Designing a minibinder against ribosomal protein uS5

An isoleucine on an exposed strand marks the centre of this site on bacterial uS5, a protein of the small ribosomal subunit. Three phenylalanines of the 63-residue starting binder gather around it.

Target sequence: MRPGFEEVVVNIGRVTKVVKGGRRFRFNALVVVGDKNGTIGFGLGKAKEVPDAIKKAVDDAFKNLIKVNIKGTTIAHDIEHKYNSSRILLRPASEGTGVIAGGSARPVIELAGIKDILTKSLGSNNPYNVVRATVDALSRIKA

Starting binder: QKKRILTDKEFSELFMELFEKDEDFAKAIFYFIRKDGRLYVRYKGGYIPVDDYLLERKAKLDQ

The two are predicted to dock like this:
């Protein structure tokens, strides 16, 4: 566990693994980590048991940390970013607006430490693609 | 209300059962907070261990 970081499990899914003698099921886990001070990451893990998949996803997330430029309680400018079939639009918001985000984008934004933002998610709601698009968008915000 | 901490195997088996039998669970986007090696979820105005959340959901499914 890293001091100052929070960890949120966004998705747990089933994965079929073809092996000798048939099929076996594994779990995959998608985790977002962040310090609420401009550092976030996300990761994937796969294992036979859910807690193991989550632990692997957390370890993976901490290998891929990025910095987010935060202006006060919000971001400095609009940005739109697409990853696969998922598109995310992020817009600055005034103090007191809160985090207007749904689904898988919310933990990314909250763990980055952004307190006021408008977001819109378009296209696929696949949690991995939404998290990836949101992280990529945030990473491209200029100071 | 009895506290119960599931073993990793029990947790995973319950998760798989809910995936198979509870359509809303299978489609869910989670927000499980991980703290001190445990998972917590907001439920009925507070935070409870995910273990308890899964067991309660299982009990409703069996009704």
């Amino acid at each position: 566990m890293r001091p100052g970081f929070e960890e949120v499990v966004v998705n747990i899914g089933r994965v079929t693994k073809v092996v000798k003698g048939g099929r076996r099921f594994r779990f995959n886990a998608l985790v977002v980590v962040g310090d609420k001070n401009g550092t976030i990451g996300f990761g994937l893990g796969k294992a036979k048991e859910v807690p193991d998949a989550i632990k692997k996803a957390v370890d993976d997330a901490f290998k891929n940390l990025i910095k987010v430029n935060i202006k006060g309680t919000t971001i400095a400018h609009d940005i739109e970013h697409k990853y696969n079939s998922s598109r995310i639009l992020l817009r600055p918001a005034s103090e007191g607006t809160g985090v207007i985000a749904g689904g898988s984008a919310r933990p990314v934004i909250e763990l980055a430490g952004i307190k006021d933002i408008l977001t819109k998610s378009l296209g696929s709601n696949n949690p991995y693609n939404v998290v990836r698009a949101t992280v990529d968008a945030l990473s491209r915000i200029k100071a | 209300q009895k506290k119960r901490i599931l073993t990793d195997k029990e947790f995973s088996e319950l998760f798989m059962e809910l995936f198979e039998k509870d359509e809303d669970f299978a489609k869910a986007i989670f927000y499980f907070i991980r703290k001190d090696g445990r998972l917590y979820v907001r439920y009925k105005g507070g935070y409870i261990p995910v273990d308890d959340y899964l067991l309660e959901r299982k009990a409703k499914l069996d009704q």

That isoleucine is the target's I12. The binder's first helix lies across it and the nearby target residues R14, F25, F27, E49, V50 and P51. Binder residues 29 to 34 follow the target strand from E7 to I12, making backbone hydrogen bonds with it and reaching a helix that carries G103, R106, P107 and E110.

All structures and binding effects described here are computed, and none is measured. Each round mutates the parent, meaning the best design so far, and is compared with it.

Round 1. F32Y makes the modelled interface deteriorate sharply. On the binder's first strand, the tyrosine keeps the phenylalanine's backbone hydrogen bond to target V9 and its packing on V9 and I12. Elsewhere, binder F19 loses target I12 and F27, and binder I29 loses target G103. The added hydroxyl may sit poorly in these nonpolar surroundings, though the local contacts do not show why.

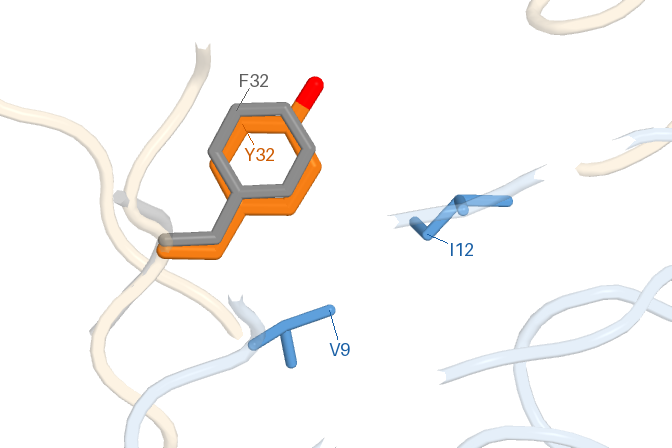
F32Y beside target V9 and I12, with the old side chain gray, the new one orange and target residues blue. Throughout, dashed lines are the polar contacts of just the one model drawn; the text counts only contacts that most of the models share.

Round 2. F19M is superior by the score. In the binder's first helix, phenylalanine covered target I12, G13, R14 and F27, while methionine packs only on G13 and R14. However, binder S12 gains a hydrogen bond to target E49, and binder F30 gains packing on target V10. A flexible side chain may let the rest of the binder settle better. This design becomes the parent.

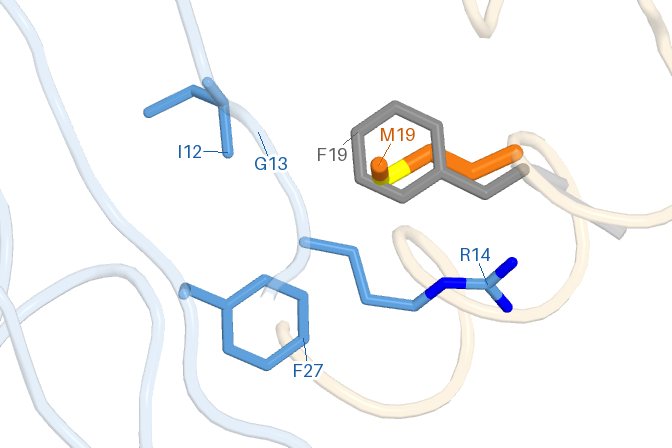
F19M with target I12, G13, R14 and F27.

Round 3. I29F with I33Q is far inferior by the score. In the binder's loop, I29 touched target G103, S104 and P127; phenylalanine gives up P127 and adds V10 and P107. Strand position 33 goes from grazing the target to no stable contact. The binder shifts, and its M16 loses target R14 and F25. The larger ring may gain contacts at the helix's expense, but the two mutations cannot be separated.

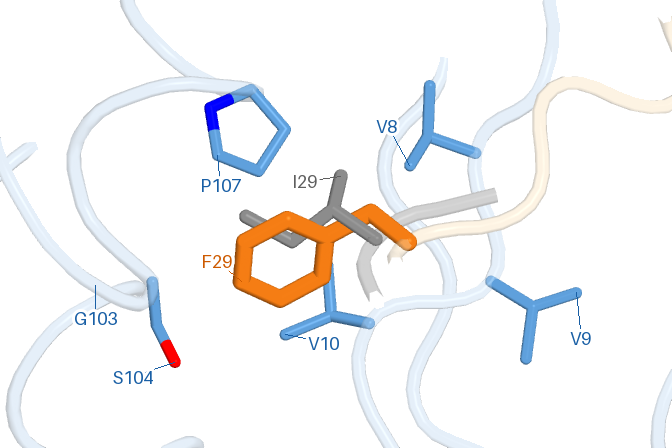
I29F near target V10, G103, S104 and P107, with the old binder laid onto the new pose.

Round 4. With D8S and M16L, both in the first helix, the modelled interface improves. D8 placed a negative charge near target D52; serine removes it, keeps the packing on P51 and hydrogen-bonds to E49. Leucine at 16 retains methionine's contacts with target F25 and F27 but lets go of R14. Relief of repulsion and a good fit against the rings are both plausible causes. Both mutations join F19M in the new parent.

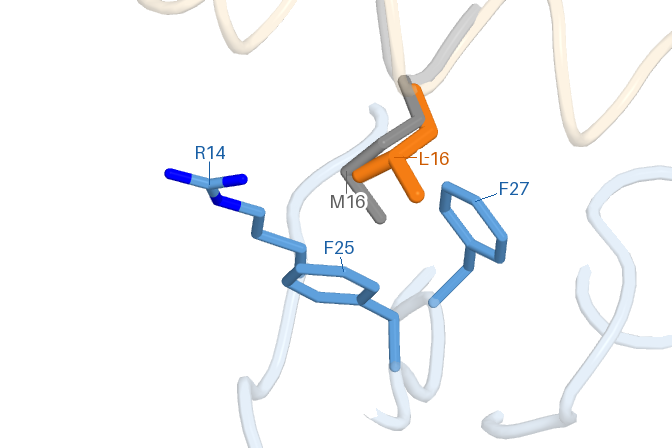
M16L with target R14, F25 and F27.

Round 5. F30W brings a large deterioration of the modelled interface. From the binder's loop, F30 packed on target N11 and I12 and made a backbone hydrogen bond with V10. Tryptophan loses all of this and only brushes V9 and V10. The double ring probably cannot fit while the backbone stays close enough to bond.

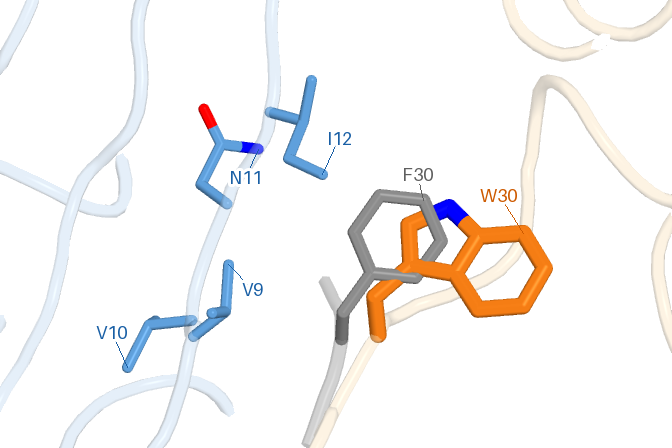
F30W alongside target V9, V10, N11 and I12.

Round 6. The pair Y31M and F32Y is inferior by the score. Binder Y31 packed on target V8, R106, P107 and E110 and hydrogen-bonded to E110. Methionine instead takes over the backbone bond to V9 and packs on V9 and I12, while Y32 moves to V8. The binder strand appears to slip by one residue, giving up the tyrosine's broad contact with the target helix.

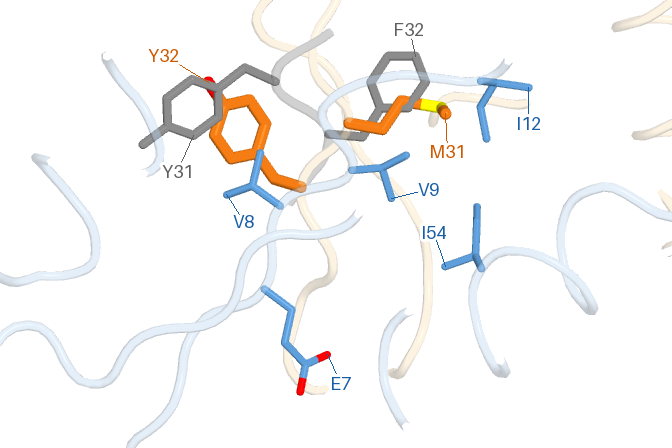
Y31M and F32Y near target E7, V8, V9, I12 and I54, with the old binder laid onto the new pose.

Round 7. When M19G and F30I are combined, the modelled interface deteriorates greatly. Glycine has no side chain to replace methionine on target G13, R14 and F27, and it also tends to destabilize helices. Isoleucine at 30 loses the backbone bond to target V10 and the packing on N11 and I12. Either loss could matter, although two different replacements have now failed to reproduce the contacts of F30.

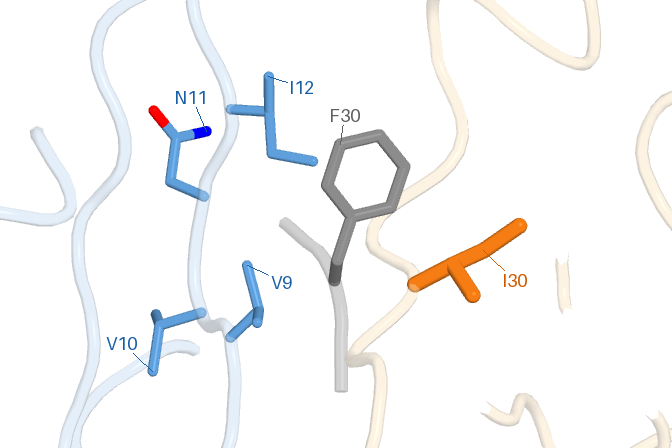
F30I alongside target V9, V10, N11 and I12.

Round 8. F15Y together with F32Y is inferior by the score. Helix position 15 still packs on target I12 and V50, and position 32 keeps its hold on V9 while adding I12. The losses fall in the binder's loop, where I29 leaves target G103 and P127 and F30 loses its backbone bond to V10. Accommodating the hydroxyls may displace that loop.

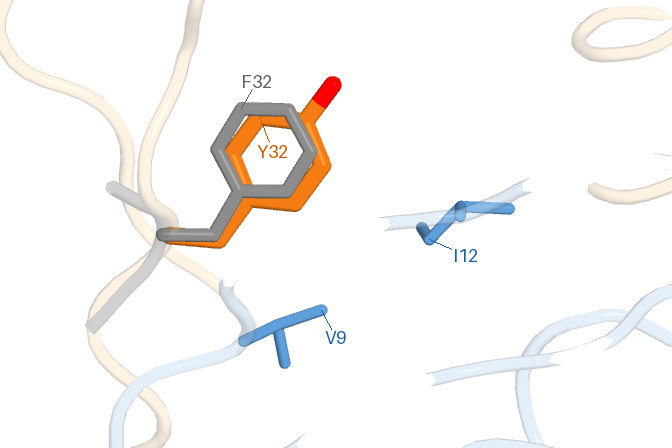
F32Y with target V9 and I12.

Round 9. F15Y alone makes the modelled interface deteriorate sharply. Phenylalanine bridged target I12 and V50, whereas tyrosine keeps only I12, and binder M19 comes away from target G13 and R14. New contacts from binder Y31 to target V10 and G103 do not compensate. This hydrophobic patch seems to offer the hydroxyl no partner to repay the cost of burying it.

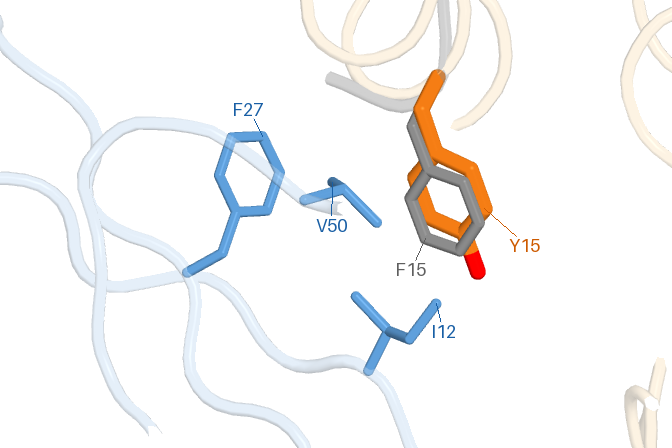
F15Y among target I12, F27 and V50.

Round 10. By the score, K2R with F15Y is far inferior. Position 2, near the binder's N-terminus, makes no lasting contact as lysine or arginine. Y15 retains both target I12 and V50 this time, but binder F11 loses target P51, and binder I29 loses G103 and P127. Since F15Y alone does comparable harm, it is the likelier cause.

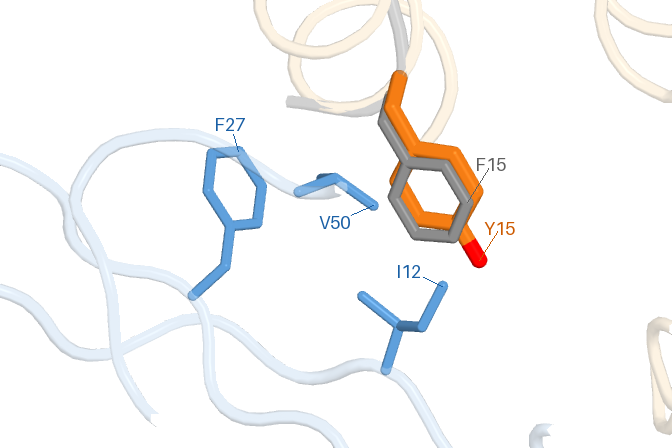
F15Y with target I12, F27 and V50.

Round 11. Y31M plus I33V produces a large deterioration of the modelled interface. Methionine keeps only target P107 from the tyrosine's contacts, losing V8, R106 and the hydrogen bond to E110. Position 33 merely grazes target E7 and V8 with either side chain. The visible damage is mainly at 31, although valine could also affect the binder's own packing.

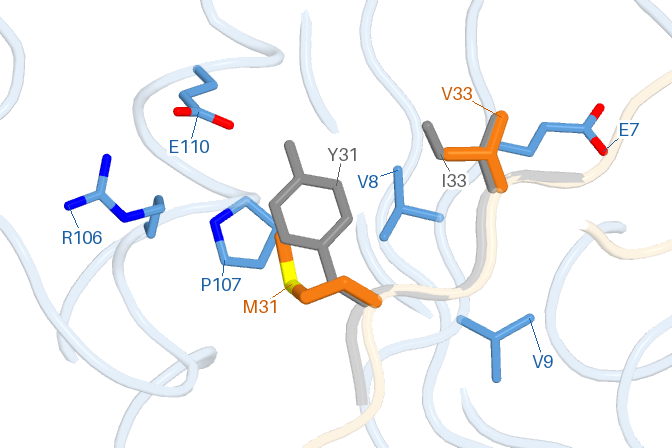
Y31M and I33V with target E7, V8, V9, R106, P107 and E110.

Round 12. F15Y paired with D36N is inferior by the score. Y15 still packs on target I12 and V50, while loop position 36 loses its faint contact with target M1. Binder Y31 gains hydrogen bonds to the backbone of target G103 and S104, but binder I29 loses its packing and F30 its backbone bond. The drop is smaller than with F15Y alone, and the contacts do not clearly explain why.

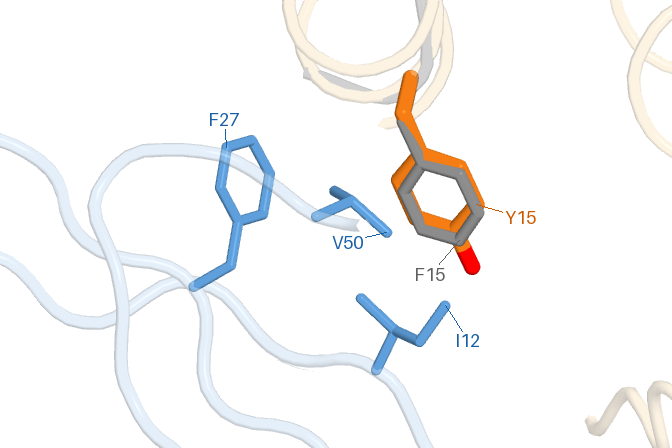
F15Y next to target I12, F27 and V50.

Round 13. With M19Q and R34Y, the modelled interface deteriorates severely. Glutamine trades methionine's packing on target G13, R14 and F27 for a hydrogen bond to the backbone of I12. On the binder strand, R34 held target E7 through a salt bridge and a backbone bond; tyrosine abandons it for K55 and V58. A nonpolar contact and a charge pair disappear together, so neither can take the blame alone.

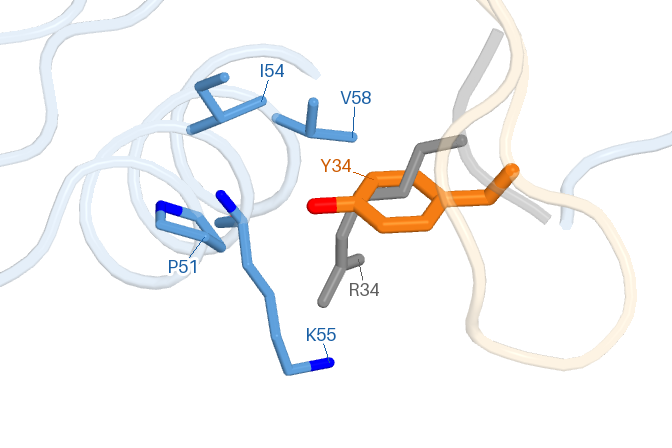
R34Y near target P51, I54, K55 and V58, with the old binder laid onto the new pose.

Round 14. Y31M by itself is inferior by the score. Methionine again touches only target P107, and the neighbouring binder F30 loses its packing on target N11 and I12. With the mutation isolated, it is reasonable to infer that tyrosine suits this spot because its ring spans strand and helix while its hydroxyl reaches target E110. Methionine offers neither feature.

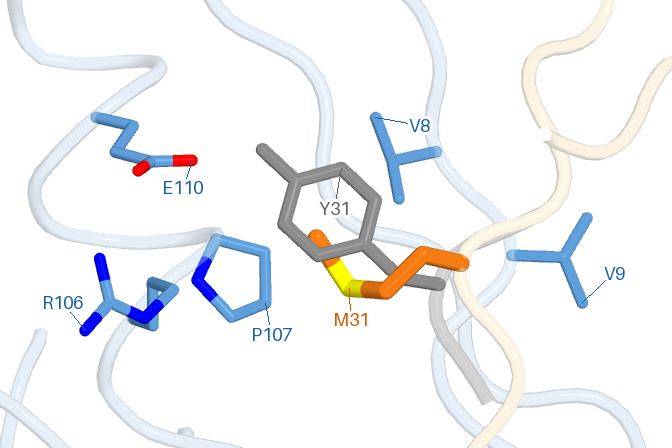
Y31M with target V8, V9, R106, P107 and E110.

Round 15. Combining F15Y and L39I causes the modelled interface to deteriorate greatly. As in round 9, Y15 keeps target I12 but loses V50, and binder M19 loses target G13. On the binder's second strand, isoleucine packs on target I54 just as leucine did. F15Y could account for the result, so little can be concluded about L39I.

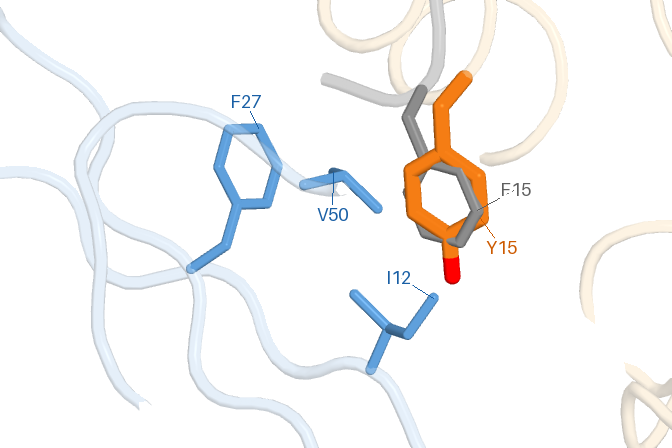
F15Y close to target I12, F27 and V50.

Round 16. S8N is about level with the parent by the score. Asparagine keeps the packing on target P51 but loses serine's hydrogen bond to E49, so that bond appears dispensable. Both residues are neutral, which fits the idea that position 8 mainly needs to avoid a negative charge near target D52. The parent keeps serine.

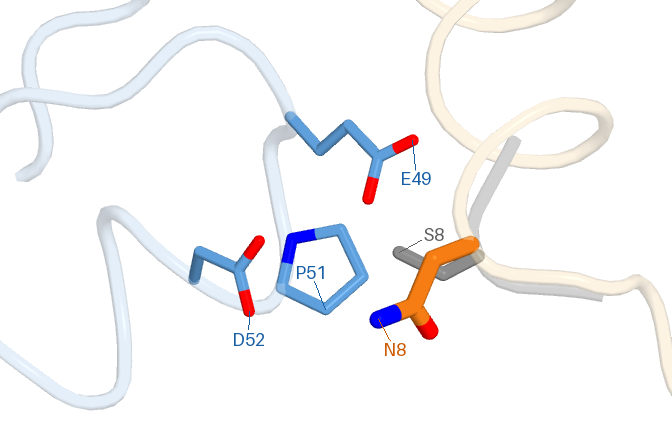
S8N with target E49, P51 and D52.

Round 17. L39F leaves the design far inferior by the score. The ring keeps leucine's contact with target I54 and adds P51. However, the binder shifts: its S8 loses target P51, its I29 loses P127, and its F30 loses the backbone bond to V10. The extra bulk probably pushes the binder out of its preferred position.

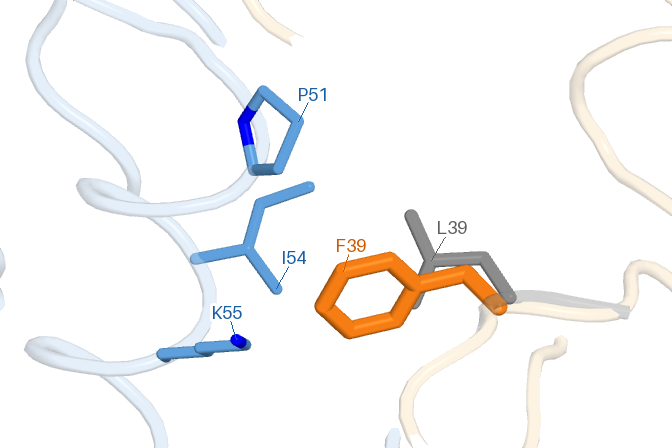
L39F near target P51, I54 and K55, with the old binder laid onto the new pose.

Round 18. Under K9Y and S12N, both in the first helix, the modelled interface deteriorates sharply. Position 9 only skims target E49 before and after. Asparagine at 12 keeps serine's bond to the backbone of target V50 and adds one to that of K48, but loses the packing on F27. Binder S8 also loses target E49 and P51. Asparagine may be too large for this close approach, though it is not tested alone.

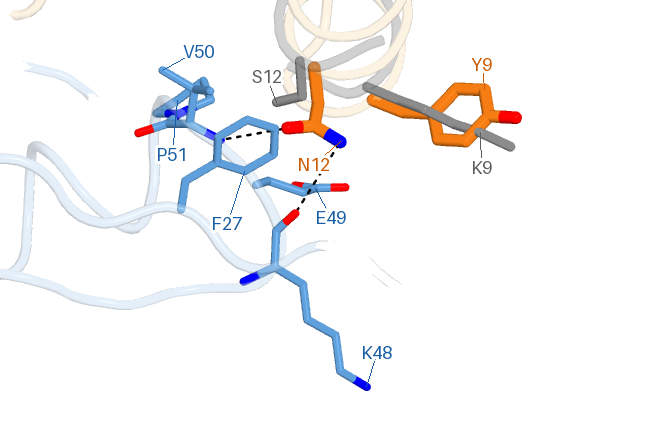
S12N and K9Y with target F27, K48, E49, V50 and P51.

Round 19. K2R alone leaves the modelled interface essentially unchanged. Neither lysine nor arginine holds a contact with the target, and the positive charge is conserved. This supports F15Y as the source of the loss in round 10. The parent stays as it is.

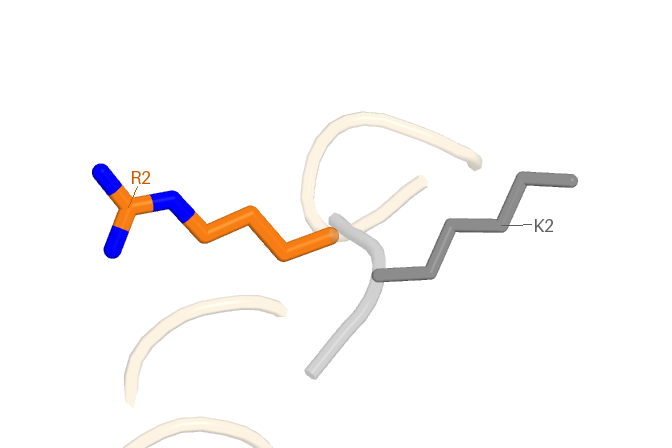
K2R, with no target residue close enough to be drawn.

The best design is the one from round 4, carrying D8S, M16L and F19M. It is far superior to the start by the score, and its interface is predicted with confidence.

Final binder: QKKRILTSKEFSELFLELMEKDEDFAKAIFYFIRKDGRLYVRYKGGYIPVDDYLLERKAKLDQ

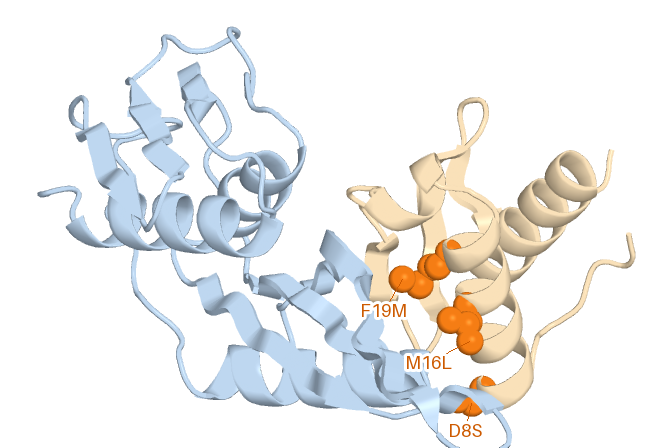
The whole final complex, with the target pale blue, the binder pale orange and side chains that differ from the start as orange spheres.

Along the binder's first helix, the predictions favor nonpolar side chains against the target's hydrophobic face: phenylalanine at 15 on I12 and V50, and flexible methionine at 19 on G13, R14 and F27. The best design also has F11 on target P51, L16 on target F25 and F27, and a salt bridge from E20 to target R14, though none is tested alone. Near the target's acidic E49 and D52, the models favor a neutral residue at 8, either serine or asparagine, and more tentatively a small serine at 12.

Along the target strand, the predictions favor keeping the backbone bonds from binder F30, F32 and R34 to target V10, V9 and E7. Positions 30 and 32 do best as phenylalanine, and 31 as a tyrosine that reaches target E110. Binder L39 fits target I54 better than a ring does. Binder I29 against target G103 and P127, and the salt bridge from R34 to target E7, look worth keeping, though the evidence comes from paired mutations.

The predictions argue against added hydroxyls at 15 and 32, extra bulk at 30 and 39, and methionine at 31. New contacts at a mutated position are of doubtful value when they come with the helix lifting or the strand pairing slipping.